# Substitutions in a nanobody against a Siphonobacter acyltransferase

A protein surface built from strands and the loops beside them poses a mixed chemical problem. Its exposed backbone groups need hydrogen-bond partners, its nonpolar side chains need cover, and its charged groups resist being taken out of water. A binder has to meet these demands together, often within a few ångströms. Here the surface belonged to a phospholipid/glycerol acyltransferase domain-containing protein from Siphonobacter, and the binder was a nanobody (VHH) of 123 residues.

Target sequence, possibly a single domain of the protein: MFRWIAASLFRLAGWKLAGPYPTSLSKYVLMVAPHATSKDFFVGVGARAAIGHWIYYLGKKELFKPAPVAWFMKAMGGYPVDRGKTKNFVDSVVDLFNNHQEFRICVTPEGTRGDVTELKTGFYYMALKAQVPIIFCAFDYARKLVYFGEPFRPTGNWNQDKVEIARFFNTVQGTRKSWIQHYLSEA

Starting nanobody: QVQLVESGGGLAKPGGSLRLSCVATGTIYPINVMGWYRQAPGKDRELVAEITRMRRTNYADSVKGRFTISRDDAKNAVYLQMSDLKSEDTAVYYCNIRHLFFDPGRSERYDYWGQGTRVTVSS

Here is the predicted structure of the unmutated complex.
């Protein structure tokens, strides 16, 4: 019920979904970029509603307290990650992929709404180690478009793969961050 | 409206080369798939080559190793380098582009076609 309302508001605001979103994939890492405004959350919620697939965003377990806050965060798509005392965050996420039949996460590897020259690479190594594809998801405010690339399988060569990632996001009209041209110049 | 302008067709001898070009105008949306199809007299239109935004290619078996497809997203252009041409490559070649949009539970595919450019391979 509320999903239909969110999807309808997304369309009434003039937003469209485009690209070969892989409806058959049960596991992936969704890379969302650019991350430049607080509006990104609302655009993301609307897009997820229109897709009809549940996609988590990850947060530290400690942020899911007390119980009413935890309920709200989970209702909005939050997934608490327990890093454990002996594992890093990437390995904890890989375990979640391995222990679920369906697990889809979204990440914003720019890490900040401000400009950056490098991406945080955790998402790449999550996908590589979990053997799941990365789906590129571009927010294009100039066109009011959320568009998807076809599934990308990390090769293990970050220096090579980062150029392909930048090539996809280089077509965004509107806010584009410095990491895109930085990585393209290394081609 | 979306317009496709093809160029590069013509007459070639067996073993020769041609380069087809196609430029799309009149769309503000990213093009998902760009490609070339051909139709010989008395035959159905068939895929020759296509290329996605992520540079994945698909070639007809009859042209693998002889034809190379590429795209330039800054120009909204797609190219087909044809080498080692054979008489069976004689056809009208059509540029195709594809937009893909979707709503809950469905997708909407829009194909746009050029007018065609003739390629003739004869001795």
């Amino acid at each position: 019920m509320f999903r239909w309302i969110a999807a309808s508001l997304f369309r009434l605001a003039g937003w469209k979904l485009a690209g070969p979103y892989p409806t058959s994939l049960s596991k992936y890492v969704l890379m969302v970029a650019p991350h430049a405004t607080s509006k990104d959350f609302f655009v993301g919620v609307g897009a997820r509603a229109a897709i009809g697939h549940w996609i988590y965003y990850l947060g530290k377990k400690e942020l899911f307290k007390p119980a009413p806050v935890a309920w709200f965060m989970k209702a909005m798509g939050g997934y608490p990650v327990d890093r454990g005392k002996t594992k890093n965050f990437v390995d904890s996420v890989v375990d979640l992929f391995n222990n679920h039949q369906e697990f889809r996460i979204c990440v914003t590897p720019e890490g900040t709404r401000g400009d950056v020259t490098e991406l945080k690479t955790g998402f790449y190594y999550m996908a590589l180690k979990a053997q799941v594809p990365i789906i590129f998801c571009a927010f294009d405010y100039a066109r009011k478009l959320v568009y998807f690339g076809e599934p990308f399988r990390p090769t293990g060569n970050w220096n090579q793969d980062k150029v392909e990632i930048a090539r996809f996001f280089n077509t965004v009209q509107g806010t584009r961050k410095s990491w895109i041209q930085h990585y393209l110049s290394e081609a | 409206q979306v317009q496709l302008v093809e160029s590069g067709g013509g007459l070639a001898k067996p073993g020769g080369s041609l380069r087809l070009s196609c430029v799309a105008t009149g769309t503000i949306y990213p093009i998902n798939v760009m490609g070339w199809y051909r139709q010989a007299p008395g035959k159905d239109r068939e895929l020759v080559a296509e290329i996605t935004r992520m540079r994945r290619t698909n070639y007809a078996d009859s042209v693998k190793g002889r034809f190379t497809i590429s795209r330039d997203d800054a120009k909204n252009a797609v190219y087909l380098q044809m080498s080692d041409l054979k008489s069976e490559d004689t056809a009208v070649y059509y540029c195709n582009i594809r937009h893909l949009f979707f709503d809950p539970g469905r997708s909407e595919r829009y194909d746009y076609w050029g007018q065609g450019t003739r390629v003739t391979v004869s001795s």

All structures and outcomes described here were computed, and none was measured in an experiment. Residues are numbered sequentially along each chain, without an antibody numbering scheme.

In the starting model, the nanobody's CDR1 loop lay against target Arg143, Leu145 and Tyr147. CDR2 reached target Glu150, Thr171 and a cluster of phenylalanines, while CDR3 ran along the target from Lys16 to Tyr21. A script chose the substitutions, and each candidate was made from the best design so far and compared with it.

## p.Phe101Gln

In CDR3, Phe101 rested against target Lys16 and Ala18. The first candidate replaced its ring with the polar amide of glutamine.

The predicted effect was strongly negative, and the starting design was kept. No reliable bound arrangement emerged. A phenyl ring can cover both an alanine methyl group and the hydrocarbon stem of a lysine, and glutamine probably offered too little nonpolar surface to do so.

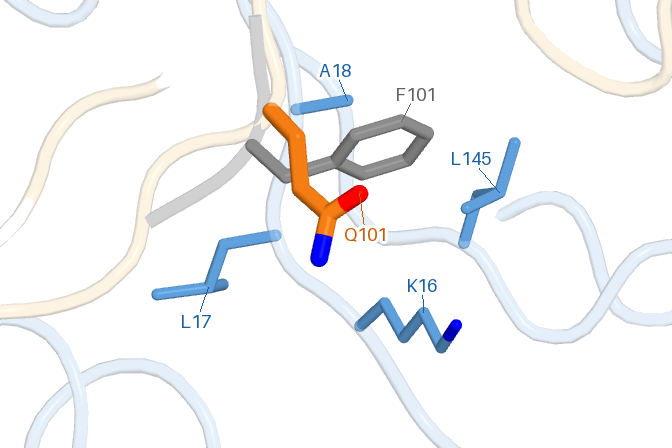
p.Phe101Gln beside target Lys16, Leu17, Ala18 and Leu145, with the old side chain gray, the new one orange and the target's residues blue. Only one of the repeated predictions is pictured each time, with dashes for its possible hydrogen bonds; some don't hold up in repeat predictions, and the text doesn't count them.

## p.Ile28Lys + p.Pro30Ala

Both positions lay in CDR1. The backbone of Ile28 was hydrogen-bonded to target Arg143, and Pro30 sat against target Arg143, Leu145 and Tyr147.

Together the substitutions were predicted to impair binding severely, so they were dropped. The model could not place this nanobody with confidence. Lysine may have brought a positive charge too near Arg143, or alanine may have given up proline's packing and backbone restraint, but the two effects could not be separated.

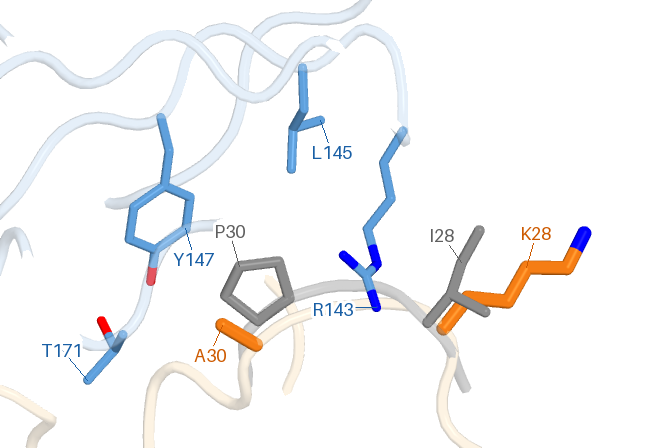
p.Ile28Lys and p.Pro30Ala near target Arg143, Leu145, Tyr147 and Thr171.

## p.Arg55Phe + p.Asp103Thr

Arg55 in CDR2 only grazed target Arg167, and Asp103 in CDR3 had similarly faint contact with target Arg11. This candidate exchanged both charged side chains for neutral ones.

The pair was predicted to improve binding and became the best design so far. Phe55 now lay against Arg167, and Thr103 against Arg11. Replacing an arginine that faced another arginine plausibly removed repulsion, and an aromatic ring is a good partner for a guanidinium group. Neither substitution was tried alone, however, so the credit belonged to the pair.

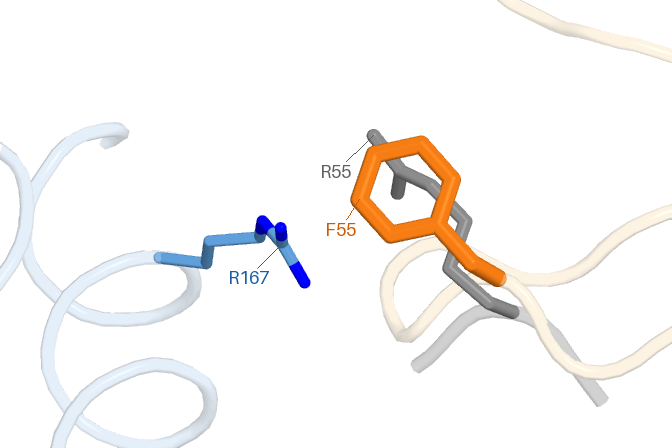
p.Arg55Phe next to target Arg167.

## p.Asn32Thr + p.Phe102Leu

Asn32 in CDR1 brushed target Gly19, Pro20 and Tyr147. Phe102 in CDR3 formed a backbone-to-backbone hydrogen bond with target Leu17 and nestled among Leu17, Ala18, Tyr21 and Phe148.

The combination was predicted to be tolerated, with no clear gain, and was not carried forward. Thr32 touched Pro20 and hydrogen-bonded to Tyr147. Leu102 kept the backbone bond and the same neighbors except Ala18, while elsewhere Phe55 lost contact with target Arg167. Gains and losses may have cancelled, or each may have mattered little.

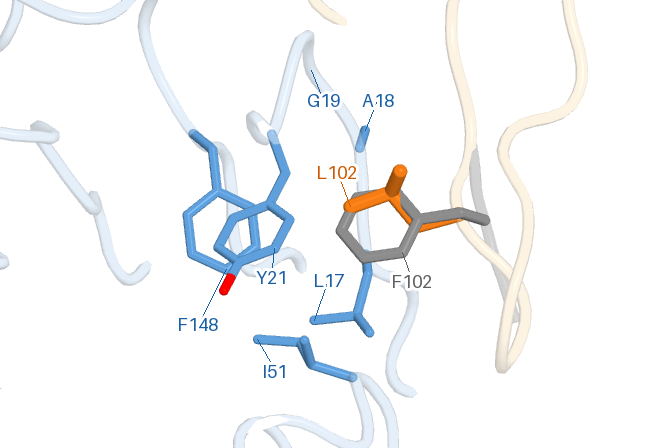
p.Phe102Leu among target Leu17, Ala18, Gly19, Tyr21, Ile51 and Phe148.

## p.Asn32Leu

Here Asn32, at the fringe of target Gly19, Pro20 and Tyr147, was changed by itself to leucine.

This was expected to hurt a great deal, and the asparagine stayed. The prediction gave no trustworthy complex. Asparagine and threonine, both small and polar, had each been accommodated, which suggested that leucine was too bulky here or that the loop needed a hydrogen-bonding side chain.

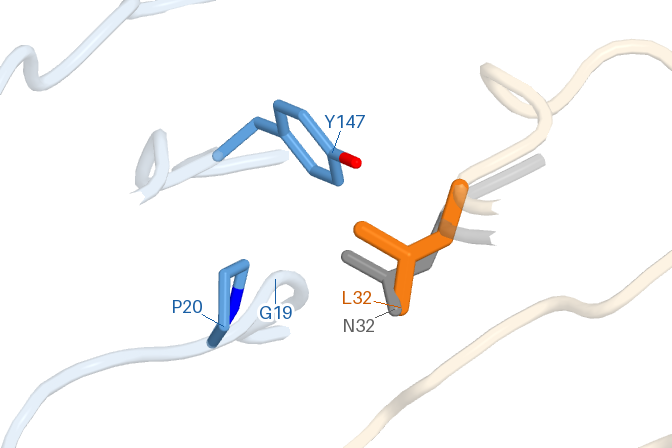
p.Asn32Leu near target Gly19, Pro20 and Tyr147.

## p.Phe101Val

In the best design so far, the nanobody's Phe101 covered target Leu145 as well as Lys16 and Ala18. Valine offered a smaller nonpolar side chain.

The predicted effect was large and negative, and the candidate was set aside. Its position on the target was left uncertain. Hydrophobic character alone seemed insufficient, probably because a short side chain that branches next to the backbone could not span the patch covered by the ring.

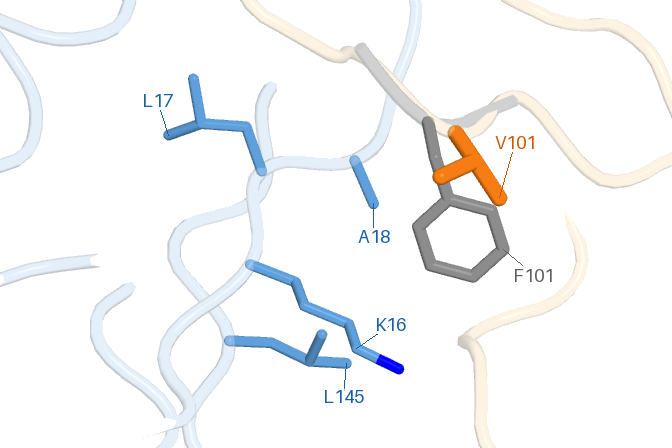
p.Phe101Val with target Lys16, Leu17, Ala18 and Leu145.

## p.Leu100Glu

Leu100 in CDR3 made a backbone-to-backbone hydrogen bond with target Gly19 and leaned on Gly19 and Pro20. Glutamate introduced a negative charge there.

The substitution was predicted to weaken binding greatly and was discarded. Glu100 kept the bond and the contact with Gly19 but lost Pro20. The nanobody's Arg53 also traded its hydrogen bond to target Thr171 for one to the backbone of Phe148. A likely cost was exchanging nonpolar cover of the proline for a carboxylate with no charged partner.

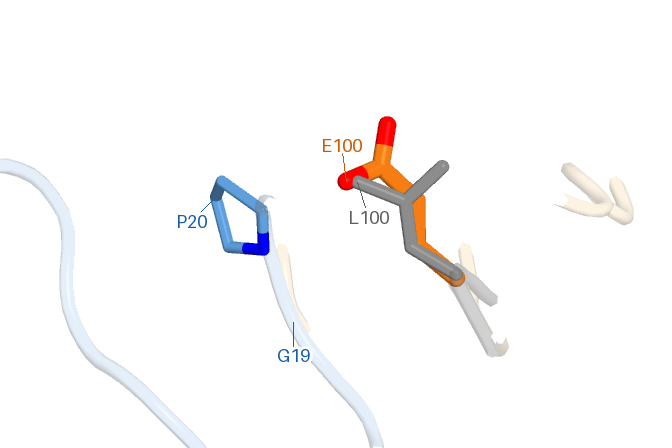
p.Leu100Glu beside target Gly19 and Pro20.

## p.Phe101Met

The nanobody's Phe101, lying over target Lys16, Ala18 and Leu145, next became methionine, which is long, flexible and nonpolar.

Methionine was predicted to impair binding, though less than glutamine or valine, and phenylalanine was retained. Met101 still reached Lys16 and Ala18 but not Leu145, and the nanobody's Met54 lost a contact with target Gly149. The series suggested that both reach and nonpolar area mattered, with methionine only partly replacing a broad, rigid ring.

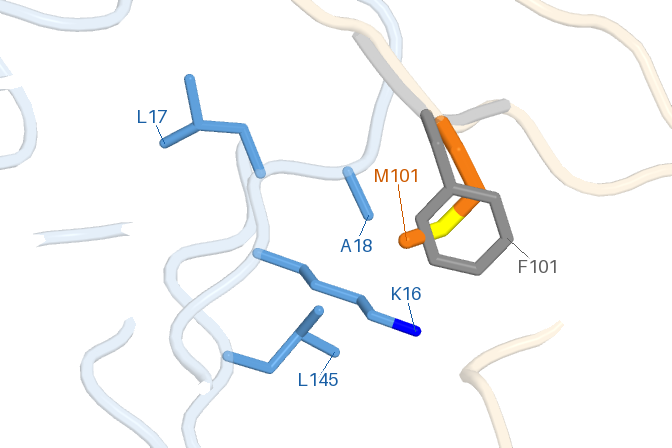
p.Phe101Met against target Lys16, Leu17, Ala18 and Leu145.

## p.Leu100Trp

This candidate put tryptophan, the largest side chain, in place of the nanobody's Leu100, which rested on target Gly19 and Pro20.

It was predicted to be highly damaging, so leucine remained. The model found no convincing way to dock it. Because the two backbones were hydrogen-bonded here, space was probably limited, and an indole ring may have forced the chains apart.

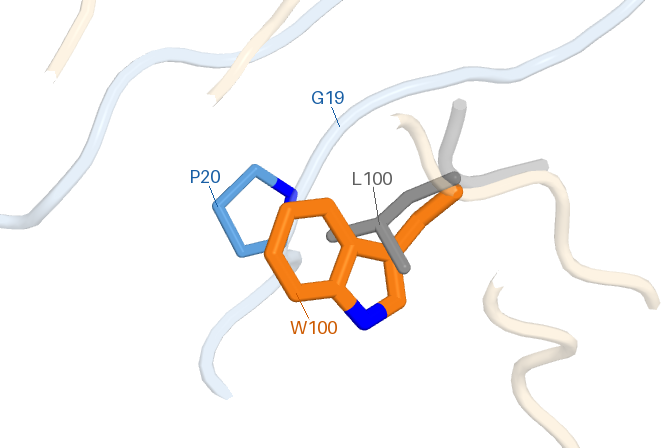
p.Leu100Trp at target Gly19 and Pro20.

## p.Pro30Leu + p.Phe102Val

Pro30 in CDR1 contacted target Arg143, Leu145 and Tyr147. Phe102 in CDR3 was backbone-bonded to target Leu17 and also met Ala18, Tyr21 and Phe148.

The two substitutions were expected to hurt badly and went no further. No dependable pose was available to inspect. Valine may have been too short for a space that phenylalanine and leucine could occupy, and losing proline may have loosened CDR1. Either or both could have been responsible.

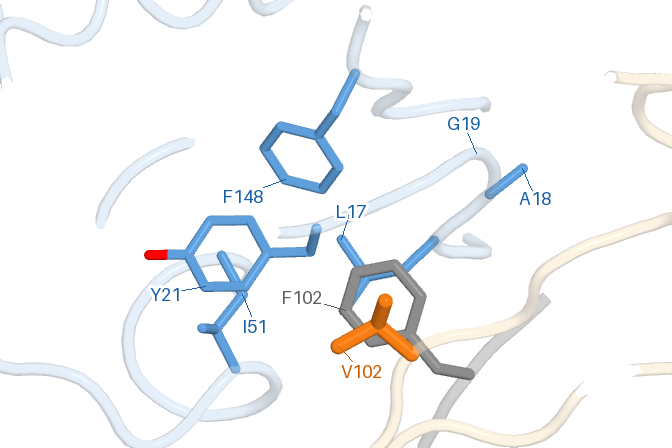
p.Phe102Val among target Leu17, Ala18, Gly19, Tyr21, Ile51 and Phe148.

## p.Leu100Glu + p.Phe102Tyr

Glutamate again replaced the nanobody's Leu100 over target Gly19 and Pro20. This time a hydroxyl was also added to Phe102, the ring that touched target Leu17, Ala18, Tyr21 and Phe148.

The predicted effect was strongly negative, leaving the best design so far unchanged. Both backbone bonds survived, but Glu100 lost Pro20, and Tyr102 lost Ala18 and Phe148. Elsewhere, the nanobody's Tyr29 gained a hydrogen bond to target Lys16, and Arg53 lost its bond to target Thr171. Glutamate alone had already carried a large predicted penalty, so tyrosine's share was unclear.

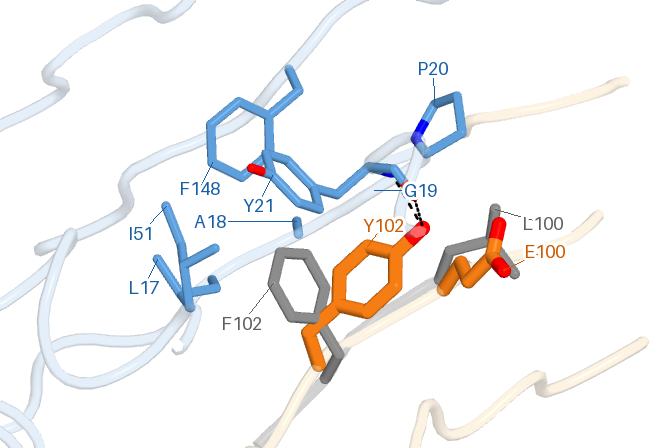
p.Leu100Glu and p.Phe102Tyr with target Leu17, Ala18, Gly19, Pro20, Tyr21, Ile51 and Phe148.

## p.Leu100Thr

Threonine, small and uncharged, took the place of the nanobody's Leu100 against target Gly19 and Pro20.

It was predicted to weaken binding, less severely than glutamate or tryptophan, and was not adopted. Thr100 held on to Gly19, including the backbone bond, but fell short of Pro20. Taken together, the variants pointed to a need for a nonpolar side chain long enough to cover the proline without crowding the paired backbones.

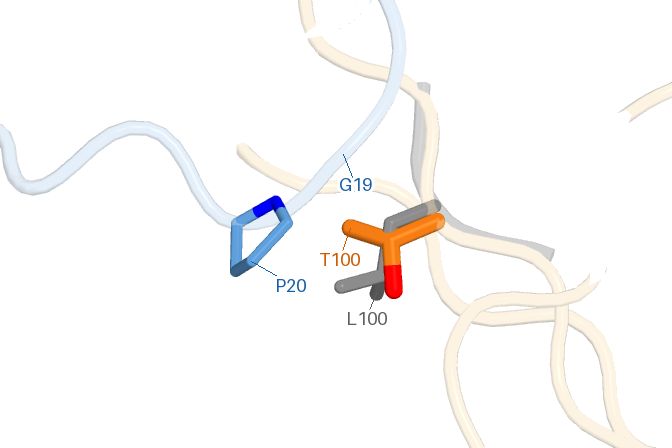
p.Leu100Thr next to target Gly19 and Pro20.

## p.Phe55Gly

Phe55 in CDR2 lay against target Arg167. Glycine removed the side chain entirely.

A large negative effect was predicted, and Phe55 was kept. The complex could no longer be modelled with confidence. The lost contact hardly explained so much, since p.Asn32Thr + p.Phe102Leu had also lost it and the starting arginine had scarcely made it. Glycine's extra backbone freedom may have unsettled CDR2.

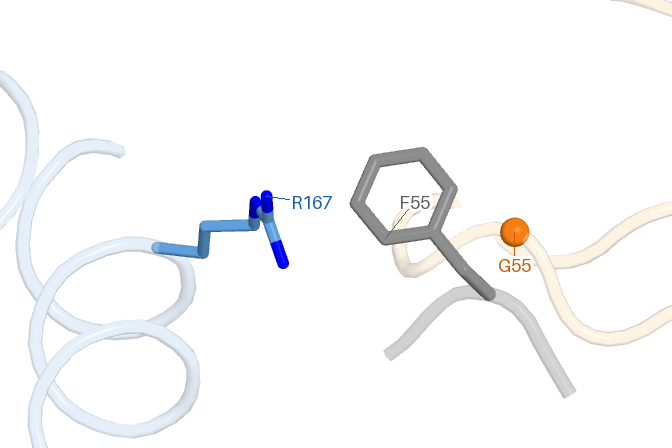
p.Phe55Gly opposite target Arg167.

## p.Arg53Asn

Arg53 in CDR2 stretched across target Tyr147 and Thr171 and hydrogen-bonded to the threonine. Asparagine was much shorter and carried no charge.

The substitution was predicted to be advantageous, and this candidate became the best design so far. Asn53 touched target Tyr147 and Gly149 and hydrogen-bonded to Tyr147 and to the backbones of Phe148 and Glu150. Other nanobody residues gained contacts too: the backbone of Ile31 bonded to target Tyr147, Arg56 met target Phe152, and framework residue Asp73 met target Thr171.

An amide can both donate and accept hydrogen bonds, which suits an exposed stretch of backbone. Its short tether probably also let the surrounding loops settle closer.

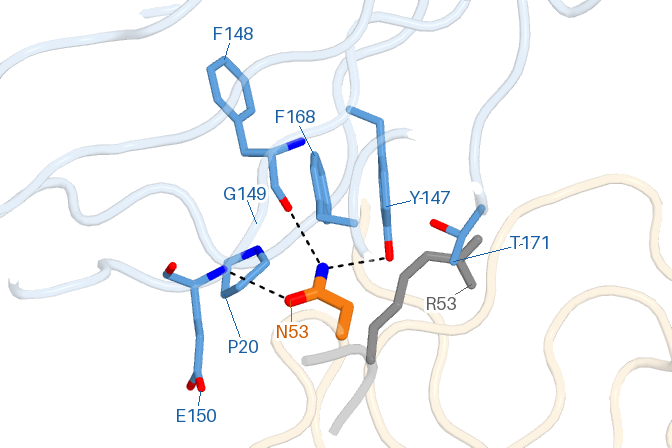
p.Arg53Asn amid target Pro20, Tyr147, Phe148, Gly149, Glu150, Phe168 and Thr171.

## p.Met54Lys

Met54 in CDR2 was tucked among target Phe136, Phe152 and Phe168, alongside Gly149 and Glu150. Lysine had a similar shape but ended in a positive charge.

It was predicted to impair binding heavily and was rejected. No credible binding geometry was found. Burying an ammonium group among aromatic rings probably cost more in lost hydration than nearby Glu150 or the rings themselves could repay.

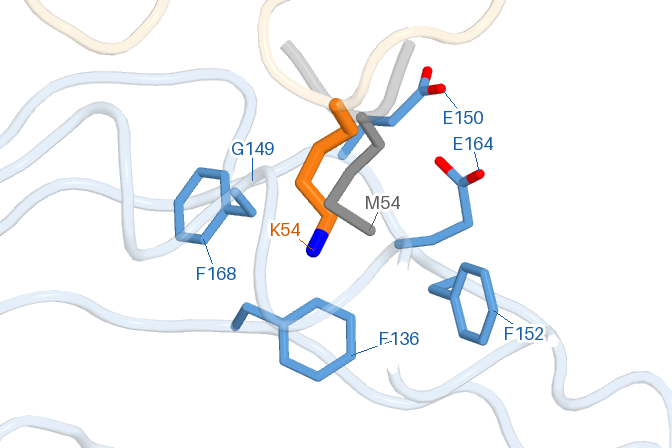
p.Met54Lys laid onto the earlier design's pose, with target Phe136, Gly149, Glu150, Phe152, Glu164 and Phe168.

## p.Asn53Gln

The nanobody's Asn53 touched target Gly149 and bonded to Tyr147 and the backbones of Phe148 and Glu150. Glutamine moved the same amide one carbon farther out.

The longer side chain was expected to hurt, so Asn53 stayed. Gln53 bonded to Tyr147 and Thr171 and touched Phe168, but gave up the bonds to the target backbone. The nanobody also lost the bond from Ile31 to target Tyr147 and the contact between Met54 and target Gly149. Like arginine, glutamine seemed to overshoot the backbone groups that asparagine engaged.

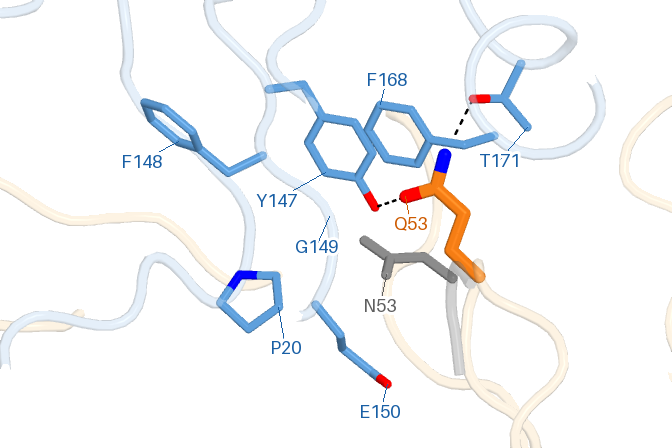
p.Asn53Gln near target Pro20, Tyr147, Phe148, Gly149, Glu150, Phe168 and Thr171.

## p.Asn53Asp

Aspartate preserved the size of the nanobody's Asn53, but put a carboxylate where the amide had bonded to target Tyr147 and the backbones of Phe148 and Glu150.

This was predicted to be very damaging and was not kept. The model settled on no reliable placement. Arginine, asparagine and glutamine can all donate side-chain hydrogen bonds, whereas ionized aspartate cannot. Its charge may also have been repelled by backbone carbonyls and Glu150.

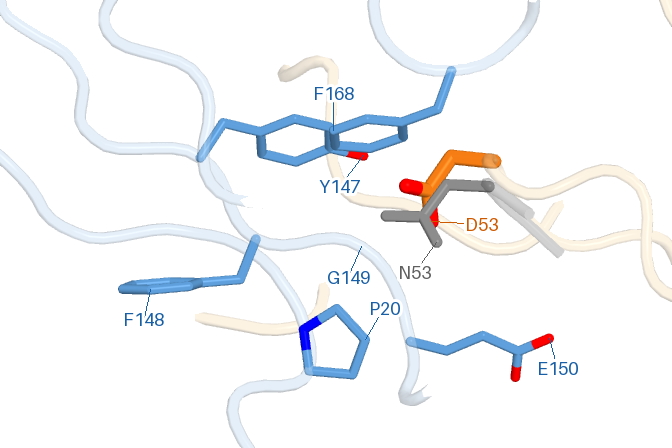
p.Asn53Asp laid onto the earlier design's pose, with target Pro20, Tyr147, Phe148, Gly149, Glu150 and Phe168.

## p.Pro30Ile

By this stage, Pro30 in CDR1 rested on target Leu145 and Tyr147. Isoleucine was also nonpolar but lacked the ring that restrains the backbone.

The predicted effect was negative, and proline was retained. Ile30 touched the same target residues, but its neighbors shifted. The backbone bond to target Arg143 passed from Ile28 to Tyr29, and Tyr29 lost contact with target Leu145. Proline therefore seemed to help by shaping the loop, consistent with the paired substitutions that had put alanine or leucine here.

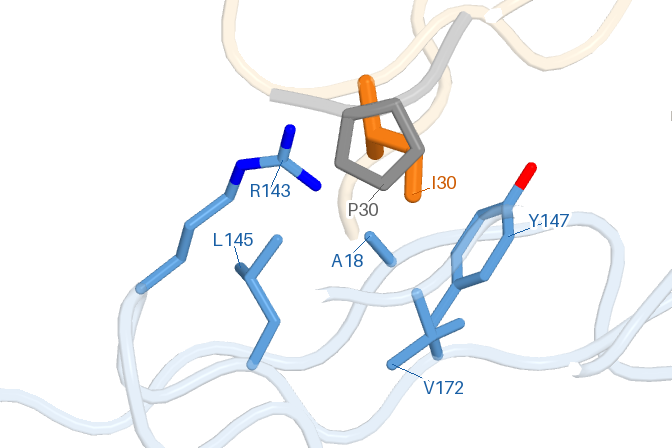
p.Pro30Ile beside target Ala18, Arg143, Leu145, Tyr147 and Val172.

## The final design

The best design overall carried p.Arg53Asn + p.Arg55Phe + p.Asp103Thr. It was predicted to bind far better than the starting nanobody, although confidence in its modelled interface was only moderate.

Final nanobody: QVQLVESGGGLAKPGGSLRLSCVATGTIYPINVMGWYRQAPGKDRELVAEITNMFRTNYADSVKGRFTISRDDAKNAVYLQMSDLKSEDTAVYYCNIRHLFFTPGRSERYDYWGQGTRVTVSS

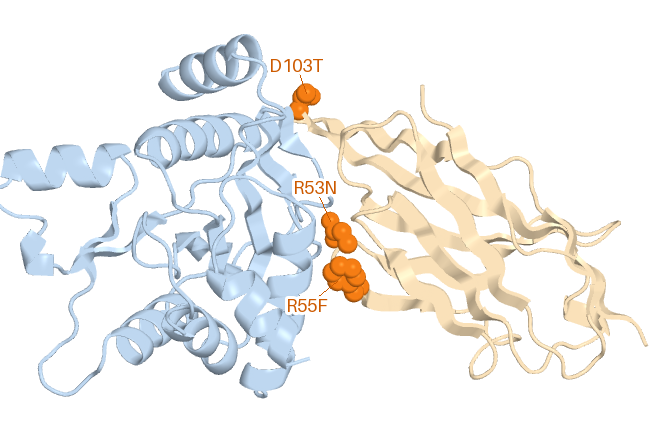
The whole final complex, with the target pale blue, the nanobody pale orange and the side chains that differ from the start as orange spheres.

## What this target wants from a binder

In CDR2, the predictions favored a short, neutral amide at position 53 to bond with target Tyr147 and the backbones of Phe148 and Glu150. Longer side chains did less well, and a carboxylate did much worse. Position 54 suited nonpolar methionine among the target's phenylalanines, and not lysine. Phe55 beside target Arg167 and Thr103 were favored as a pair, although the final model no longer showed Thr103 against target Arg11. Glycine at 55 was strongly disfavored.

In CDR3, the predictions favored backbone pairing with target Leu17 and Gly19, supported by well-sized nonpolar side chains. That meant leucine at 100 over target Pro20, phenylalanine at 101 across target Lys16 and Ala18, and phenylalanine or possibly leucine at 102 against target Tyr21 and Phe148. Charge or great bulk at 100 and short or polar side chains at 100 or 101 were disfavored, even in cases where the backbone bond survived.

In CDR1, the predictions favored keeping proline at 30 against target Leu145 and Tyr147, and a small polar residue at 32 in preference to leucine.